# Shaping a minibinder against YfcL

The binder covers a mostly helical surface of YfcL, a protein from Alteromonadaceae. At its centre, glycines and serines leave shallow spaces where a partner's side chains can lie against the helix. Leucines and aromatic residues flank this stretch, and charged residues line its edges.

Target sequence: MQHQDTQQNQEPHQAFEALVDTIQNKFDGVVEHGTDQELFIAGYLSGHFSLVVSQCQLQGEETAAALNTQMLASLDKAFADGELEEPDQQQVKAFWAACIQ

The starting design is a helical minibinder of 93 residues that meets the target mainly through helices 1 and 3.

Starting sequence: MSELEEKFEEAEKLVNEITAILLKLEEPPKSRVEAFEKYMERLEELFEEIKEEAEDDDPELKELVDEAFDRIYDFIDDWSEKLKKRLEKREKQ

Structure prediction before any mutation:
């Protein structure tokens, strides 16, 4: 009898949680060493990240590719609503790209 | 699941609005304080609705929703404290 669903989900889940922790540590590192602008950028990403991680888990898509795709979609939606000026948008996307690499 | 997905989309918008207010690093005008409080109240209501719906459907789904609540509230608490500390340093200098 195949019981692969649980074990396969556990292994990708553990890898996903490690990725999430790595990214969260990069945001937290800005608190100790960053400028006010860098803190703003990390906080903005942290807010989006907090919900996007949960969405990936609820959809059963716990991969770096899914996280990046949904994170960019979340950011683009917020940018279209005019929440940030364009220089801040560029910094947000640049920092996210550095975090997910 | 369609209704739950719609509620998570609303939660995303609320978190974005809350985050934008938190990150201004300045004394907010009264209208922004009122918006923050309204968004927090709606967010709390929304998560209770999501949690209740998850309990009806699937206990494993409920755990994922509880974890999502915790992650978002921890973000709000953590970053509120971080920003408060940064503002206090600026006032002392």
């Amino acid at each position: 009898m195949q019981h692969q669903d649980t074990q396969q989900n556990q292994e990708p889940h553990q890898a996903f949680e490690a990725l999430v922790d790595t990214i969260q540590n990069k945001f937290d590192g800005v608190v100790e060493h960053g400028t006010d602008q860098e803190l703003f950028i990390a906080g903005y990403l942290s807010g989006h990240f907090s919900l996007v991680v949960s969405q990936c888990q609820l959809q059963g898509e716990e991969t770096a590719a899914a996280l990046n795709t949904q994170m960019l979609a979340s950011l683009d939606k917020a940018f279209a609503d005019g929440e940030l000026e364009e220089p801040d948008q560029q910094q947000v996307k640049a920092f996210w790209a550095a975090c997910i690499q | 699941m369609s209704e739950l997905e719609e509620k998570f989309e609303e939660a995303e918008k609320l978190v974005n609005e809350i985050t934008a207010i938190l990150l201004k690093l300045e004394e907010p005008p009264k209208s922004r304080v009122e918006a923050f409080e309204k968004y927090m109240e709606r967010l709390e209501e929304l998560f209770e609705e999501i949690k209740e719906e998850a309990e009806d459907d699937d206990p494993e789904l409920k755990e994922l929703v509880d974890e999502a609540f915790d992650r978002i509230y921890d973000f709000i608490d953590d970053w509120s404290e971080k920003l408060k500390k940064r503002l206090e340093k600026r006032e002392k200098q």

All structures, and the direction of every change in binding, are computational predictions that no measurement has confirmed. Each round mutates the working design, meaning the best binder so far, and is compared with it.

## Helix 3 and the target's central helix

Round 1 makes p.Phe75Leu + p.Arg86Leu in helix 3. Binder Phe75 lies against target Ser46 and Gly47. Binder Arg86 hydrogen-bonds to the backbone of target Val31 and Gly34, forms a salt bridge with target Asp36 and touches target Leu39. Predicted binding is greatly reduced. The binder cannot be placed reliably, so neither new contacts nor each mutation's share can be read.

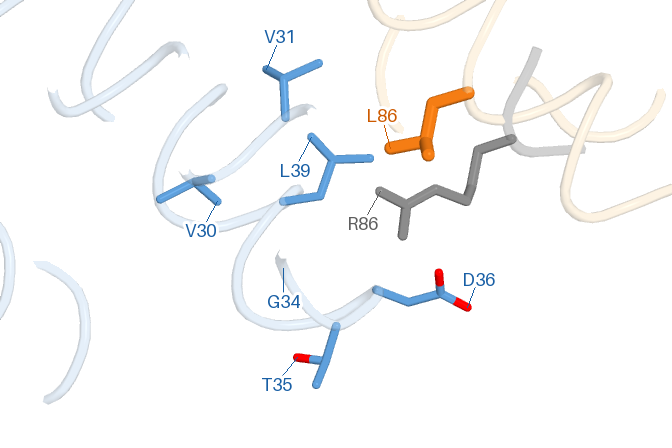
The p.Arg86Leu site, with the old side chain in gray, the new one in orange and target residues, including Val31, Gly34, Asp36 and Leu39, in blue. Here and below, any dashes link polar atoms that lie close in one sampled model; the discussion ignores those that don't recur across predictions.

Round 2 combines p.Leu23Asn + p.Arg86Val, changing the same arginine and a helix 1 leucine that rests on target Phe40, Gly43 and Tyr44. Predicted affinity falls sharply, again without a dependable binding arrangement. Either mutation could be responsible: asparagine suits an aromatic patch poorly, and valine cannot make arginine's polar bonds.

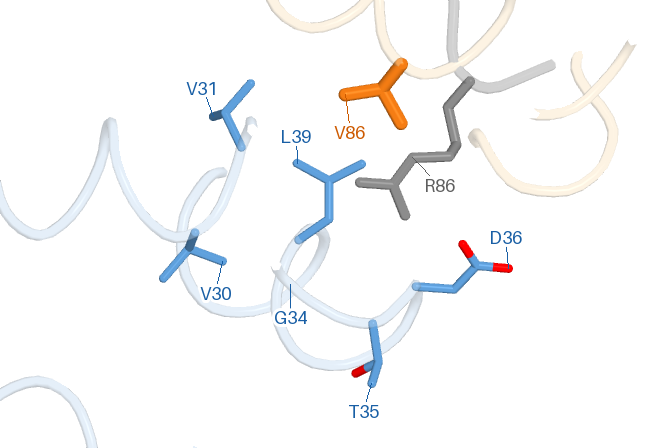
The p.Arg86Val site beside target Val31, Gly34, Asp36 and Leu39.

## Along helix 1

Round 3 introduces p.Glu12Gln + p.Glu67Gln. Binder Glu12 touches target Leu51, hydrogen-bonds to target Ser74 and pairs with target Lys77, while Glu67, in helix 3, sits near the like-charged target Glu17. The pair is predicted to be beneficial and enters the working design. Of these contacts, only the one with target Leu51 remains; elsewhere, gains include a hydrogen bond from binder Asn16 to target Glu83. Removing negative charge may help against this acidic target, although the mutations are not tested separately.

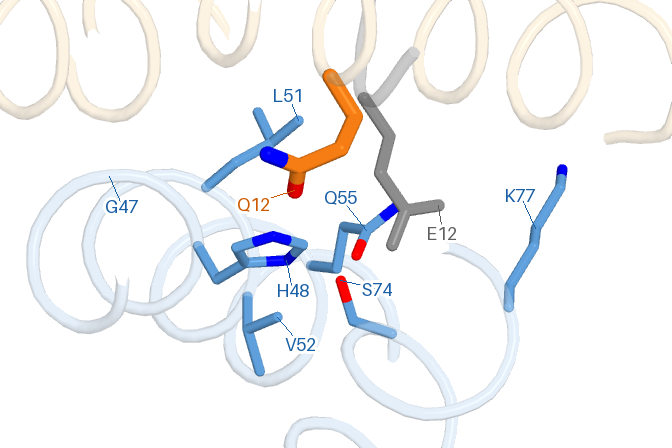
The p.Glu12Gln site with target Leu51, Ser74 and Lys77.

Round 4 tries p.Asn16Leu + p.Leu25Tyr. Binder Asn16 bonds to target Glu83, and Leu25, in a binder loop, touches target Asp36 and Leu39. The modelled interface deteriorates severely, and no trustworthy placement emerges. A lost hydrogen bond or crowding by the tyrosine could be the cause.

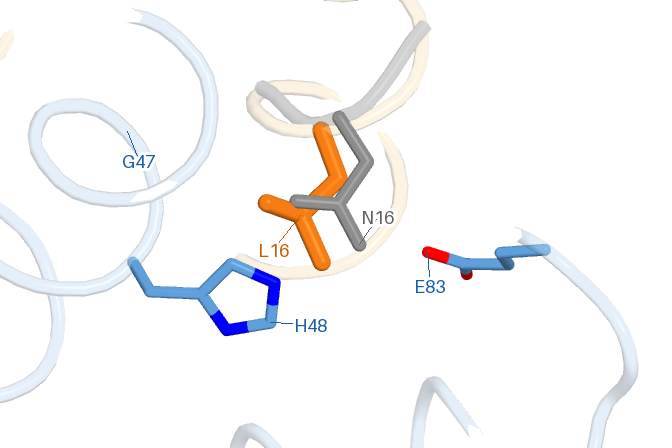
The p.Asn16Leu site facing target Gly47, His48 and Glu83.

Round 5 makes p.Ala20Leu, at a helix 1 alanine with no consistent target contact. Predicted affinity rises greatly, and the mutation is kept. Binder Leu20 reaches target Tyr44 and Glu83, probably burying surface that alanine is too short to cover. The gain comes even though binder Asn16 loses its bond to target Glu83.

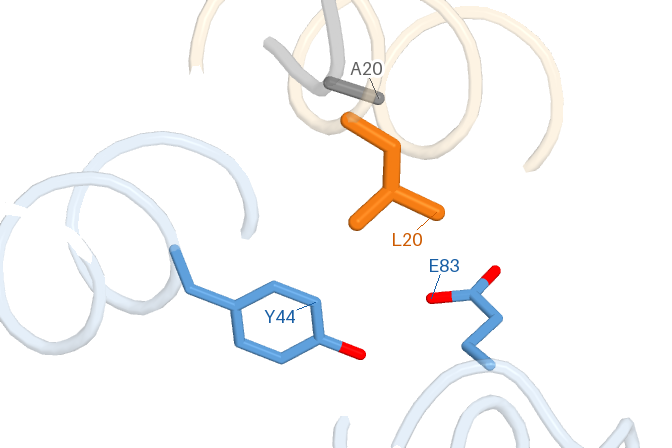
The p.Ala20Leu site with target Tyr44 and Glu83.

## Over target Ser46 and Gly47

Round 6 tests p.Phe75Leu + p.Arg86Met. Binder Phe75 now covers target Ser46, Gly47 and Ser50, and Arg86 retains its network around target Asp36. The pair is predicted to be strongly deleterious. Binder Leu75 touches only target Ser46, Met86 makes no lasting contact, and helix 1 contacts shift. Both helix 3 losses plausibly contribute.

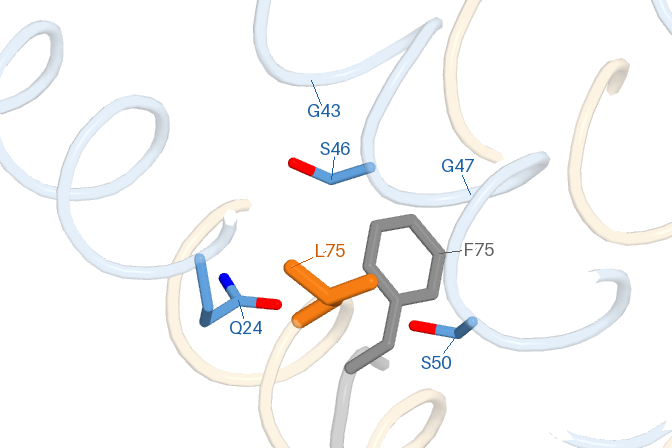
The p.Phe75Leu site over target Gly43, Ser46, Gly47 and Ser50.

Round 7 brings p.Leu20Asp + p.Phe75Leu, replacing that same ring and the leucine that meets target Tyr44 and Glu83. Predicted binding is much reduced. Binder Asp20 disengages, and Leu75 again keeps only target Ser46. Aspartate probably sacrifices nonpolar packing while bringing negative charge toward target Glu83, but its effect is not isolated.

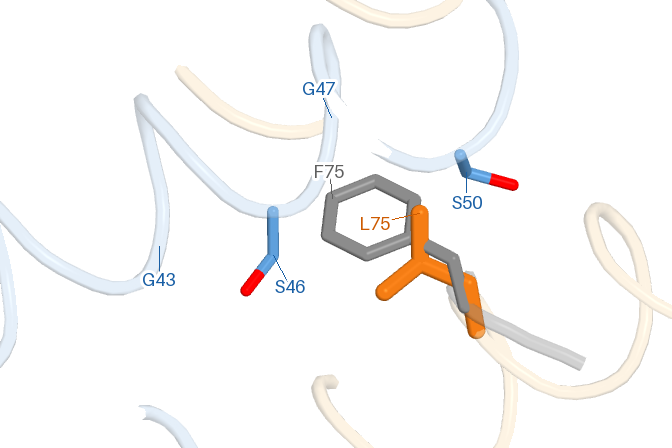
The p.Phe75Leu mutation with target Ser46, Gly47 and Ser50.

Round 8 makes p.Ile72Val + p.Phe75His. Binder Ile72 contacts target Ser50 and Leu51, one helical turn from where Phe75 covers target Ser46, Gly47 and Ser50. The modelled interface improves, and both mutations are carried forward. Both new residues preserve those contacts, and His75 adds a hydrogen bond to target Ser46. A flat ring with polar atoms seems to suit this glycine and serine surface, though the valine may share the credit.

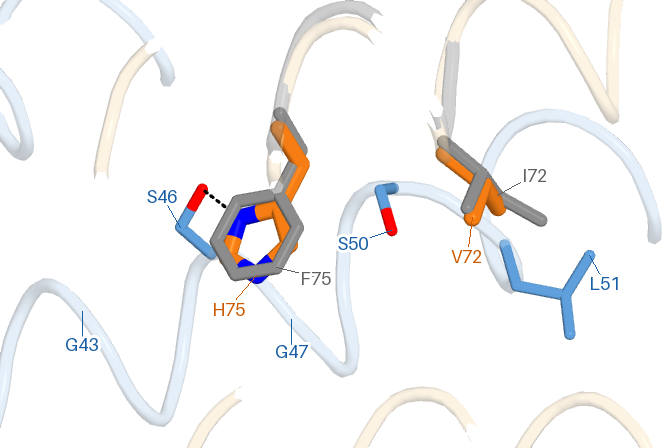
The p.Ile72Val + p.Phe75His sites against target Ser46, Gly47, Ser50 and Leu51.

## Around target Leu58 and His48

Round 9 applies p.Pro59Gly + p.Leu61Thr near the start of helix 3. Binder Pro59 has no regular target partner, while Leu61 touches target Leu58. Predicted binding is essentially unchanged, so the working design stands. Binder Gly59 remains unengaged and Thr61 only grazes target Leu58, suggesting that this peripheral contact matters little.

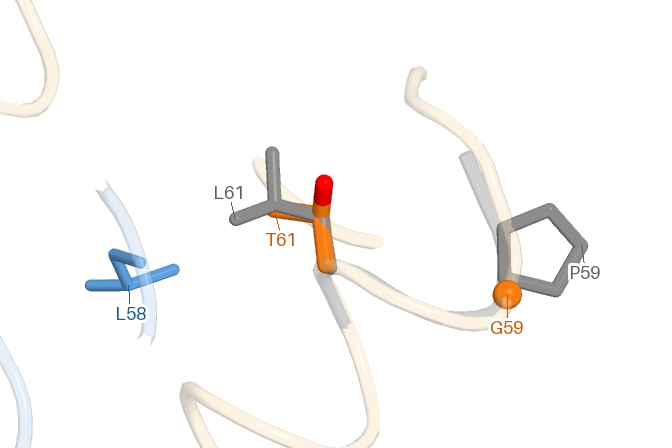
The p.Pro59Gly + p.Leu61Thr sites with target Leu58.

Round 10 pairs p.Asn16Asp + p.Leu61Thr. Binder Asn16 now touches and hydrogen-bonds to target His48 and Glu83, and Leu61 meets target Leu58. The pair is predicted to be neutral and is not kept. Binder Asp16 retains the bond to target His48 but places a like charge beside target Glu83, while Thr61 again makes only faint contact. Binder Glu17 is no longer close to target Glu83, which may offset the new repulsion.

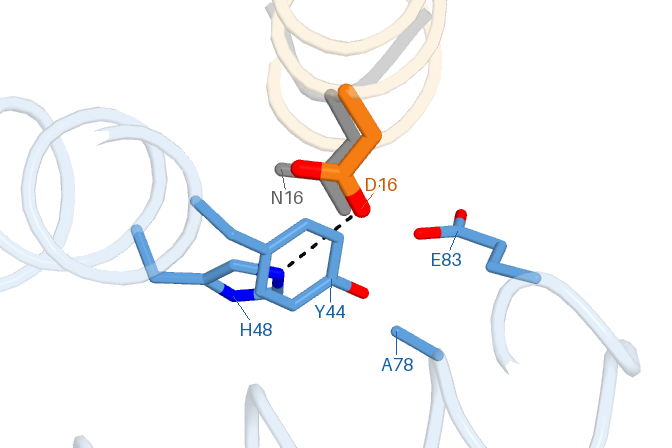
The p.Asn16Asp site among target Tyr44, His48, Ala78 and Glu83.

Round 11 introduces p.Phe8Leu + p.Thr19Ser in helix 1. Binder Phe8 spans target Leu51, Gln55 and Leu58, whereas Thr19 brushes target Gly43, Tyr44 and Gly47. Predicted affinity falls. Binder Leu8 scarcely reaches the ring's former partners, and Ser19 loses the light touch on target Tyr44. The smaller side chains probably leave the interface less well filled.

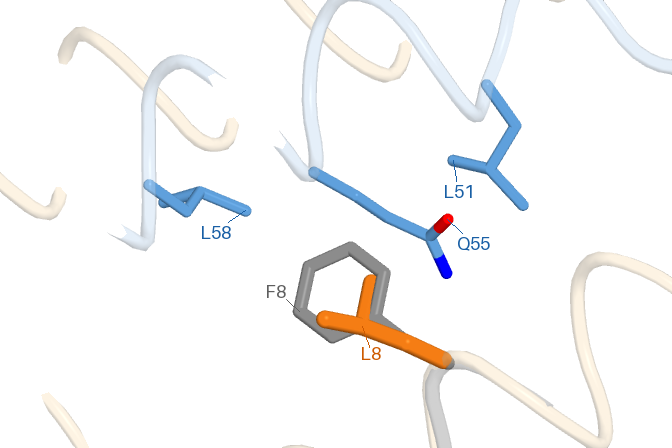
The p.Phe8Leu site with target Leu51, Gln55 and Leu58.

Round 12 tries p.Asn16Asp + p.Asp57Ile, altering the partner of target His48 and Glu83 along with a helix 2 residue that has no stable target contact. Predicted binding is about unchanged, and neither is adopted. Binder Asp16 still bonds to target His48 and Ile57 stays off the interface, which likely explains the tolerance.

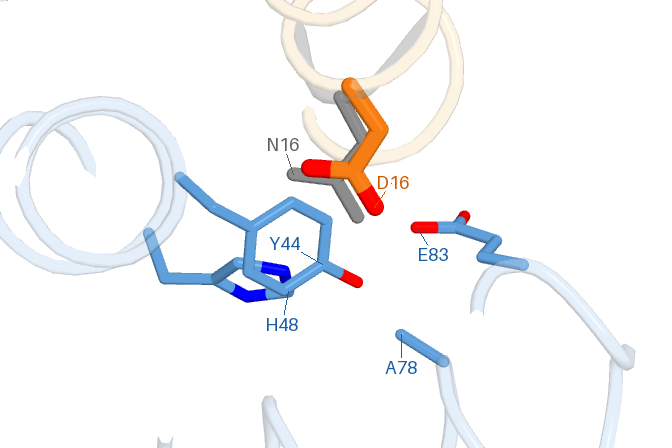
The p.Asn16Asp mutation beside target His48 and Glu83.

Round 13 makes p.Asn16Lys alone, at the same asparagine bonded to target His48 and Glu83. Predicted affinity falls steeply. Binder Lys16 forms a salt bridge with target Glu83 but loses target His48, and binder Phe8 loses target Gln55. Charge complementarity apparently cannot replace the fit of a short side chain against the histidine.

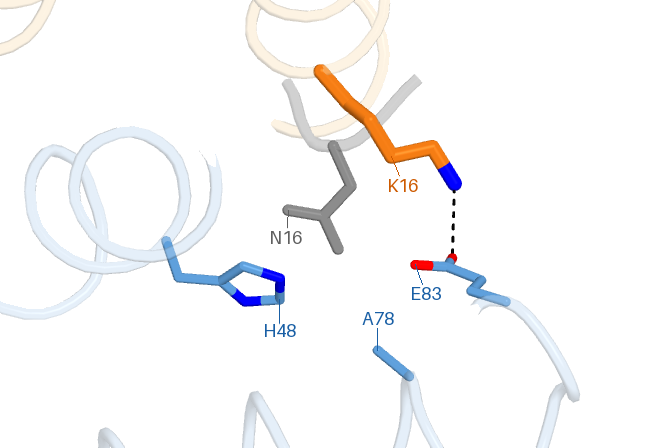
The p.Asn16Lys site with target His48, Ala78 and Glu83.

## The charged edge at target Lys77 and Glu83

Round 14 combines p.Glu9Asp + p.Leu61Thr. Binder Glu9, in helix 1, forms a salt bridge with target Lys77, and Leu61 rests on target Leu58. The combination is predicted to be neutral and is set aside. Binder Thr61 loosens as before, but Asp9 keeps the bridge, so a shorter acid seems sufficient.

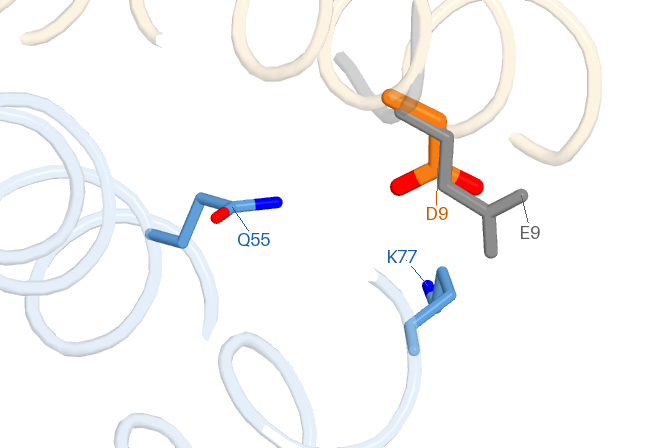
The p.Glu9Asp site near target Gln55 and Lys77.

Round 15 tests p.Phe8Leu + p.Leu20Lys. Binder Phe8 covers target Leu51, Gln55 and Leu58, and Leu20 now lies on target Phe40 and Tyr44. The modelled interface deteriorates. Binder Leu8 makes only glancing contacts. Binder Lys20 keeps target Tyr44 and bonds to the backbone of target Glu83, but leaves target Phe40. Poorer nonpolar packing at either site may outweigh the new bond.

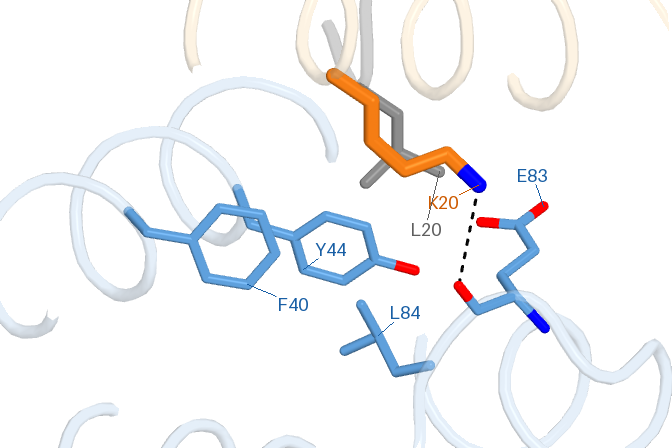
The p.Leu20Lys site with target Phe40, Tyr44, Glu83 and Leu84.

Round 16 makes p.Asn16Asp by itself, where the asparagine bonds to target His48 and Glu83. It is predicted to be neutral, and asparagine stays. The aspartate touches both partners but bonds only to the histidine, supporting the inference that target His48 is the more important hydrogen-bond partner.

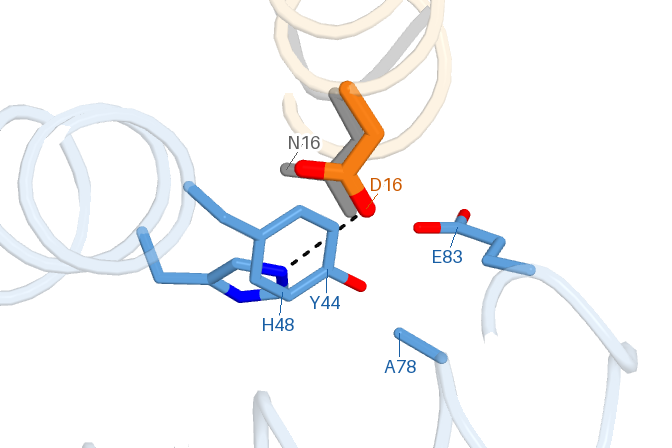
The p.Asn16Asp site facing target Tyr44, His48 and Glu83.

Round 17 brings p.Glu9Asp + p.Leu83Ile. Binder Glu9 pairs with target Lys77, and binder Leu83, in helix 3, touches target Leu39. Predicted binding is effectively unchanged, and the working design is retained. Both contacts survive, probably because each mutation preserves the side chain's chemical character.

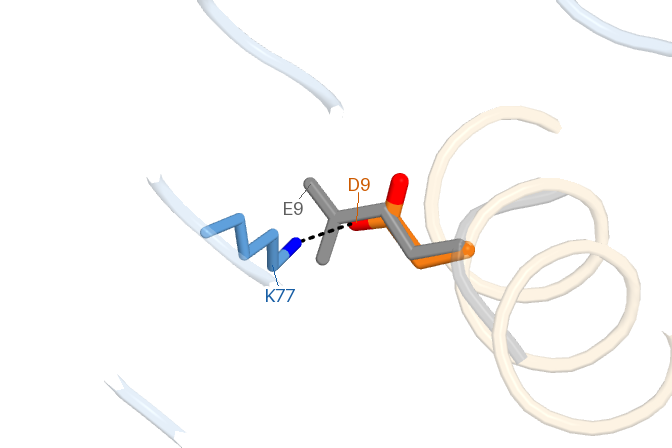
The p.Glu9Asp mutation beside target Lys77.

## The aromatic patch and neighbouring glycines

Round 18 applies p.Ala11Val + p.Leu23Ser in helix 1. Binder Ala11 skims target Leu51, while Leu23 sits on target Phe40, Gly43 and Tyr44. Predicted binding is greatly reduced. Binder Val11 settles against target Leu51, but Ser23 retains only target Phe40, and binder Asp78 approaches the like-charged target Asp28. Uncovering the aromatic patch is a likely cause, consistent with round 2, though neither round isolates position 23.

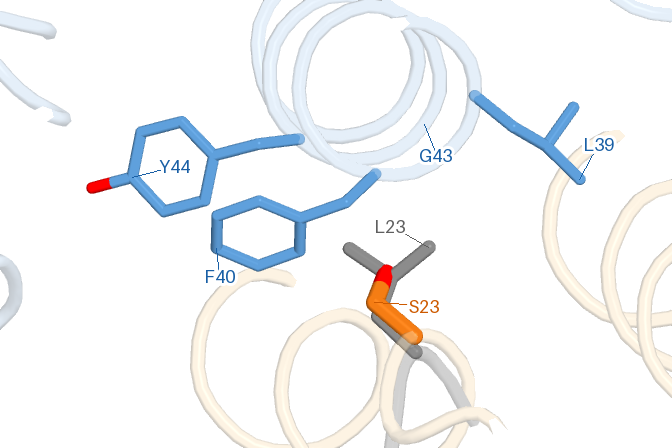
The p.Leu23Ser site with target Leu39, Phe40, Gly43 and Tyr44.

Round 19 makes p.His75Val, replacing the ring that lies across target Ser46, Gly47 and Ser50 and bonds to the first of these. The mutation is predicted to be deleterious. Binder Val75 touches both serines but loses the hydrogen bond and target Gly47, while binder Arg71 gains contacts with target Ser50 and Gln57. Like leucine, branched valine seems unable to lie over the glycine as a ring does.

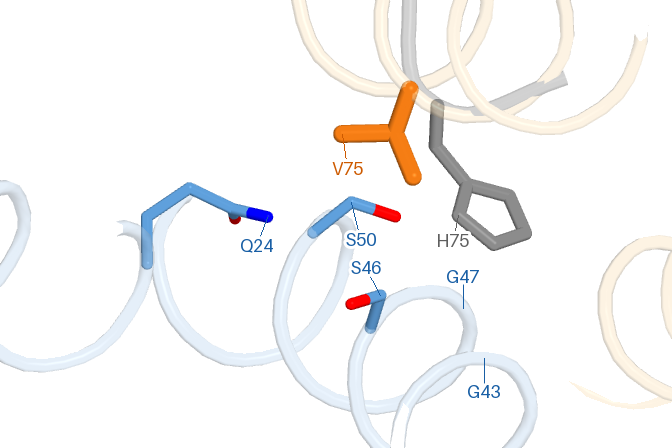
The p.His75Val site over target Ser46, Gly47 and Ser50.

## The whole interface

The best design is the working design from round 8, carrying p.Glu12Gln + p.Ala20Leu + p.Glu67Gln + p.Ile72Val + p.Phe75His. Its predicted binding is greatly improved over the start, and its interface is modelled with confidence.

Final sequence: MSELEEKFEEAQKLVNEITLILLKLEEPPKSRVEAFEKYMERLEELFEEIKEEAEDDDPELKELVDQAFDRVYDHIDDWSEKLKKRLEKREKQ

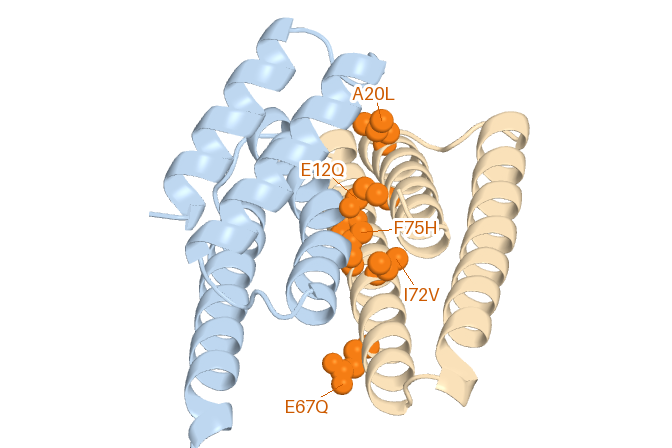
The final complex, with the target in pale blue, the binder in pale orange and side chains that differ from the start as orange spheres.

On binder helix 1, the predictions favor leucines at positions 20 and 23 to cover target Phe40 and Tyr44, with the clearest evidence for position 20. Position 16 suits a short polar residue, asparagine or aspartate, that bonds to target His48. Paired mutations also point to phenylalanine at position 8, and to glutamine over glutamate at position 12 together with position 67 in helix 3.

Further along helix 3, they favor a flat ring at position 75 over target Gly47, best as histidine alongside valine at 72. Arginine at 86 appears worth keeping for its bonds to target Asp36 and the nearby backbone, although it is never changed alone. Binder Trp79 covers target Leu39, Ala42, Gly43 and Ser46, but its importance is untested. Binder positions 9, 57, 59, 61 and 83 tolerate the substitutions tried.

The predictions argue against polar or charged replacements for the leucines on the aromatic patch, branched aliphatic residues in place of the rings at 8 and 75, nonpolar residues at 86, and lysine at 16, even though it gains a salt bridge.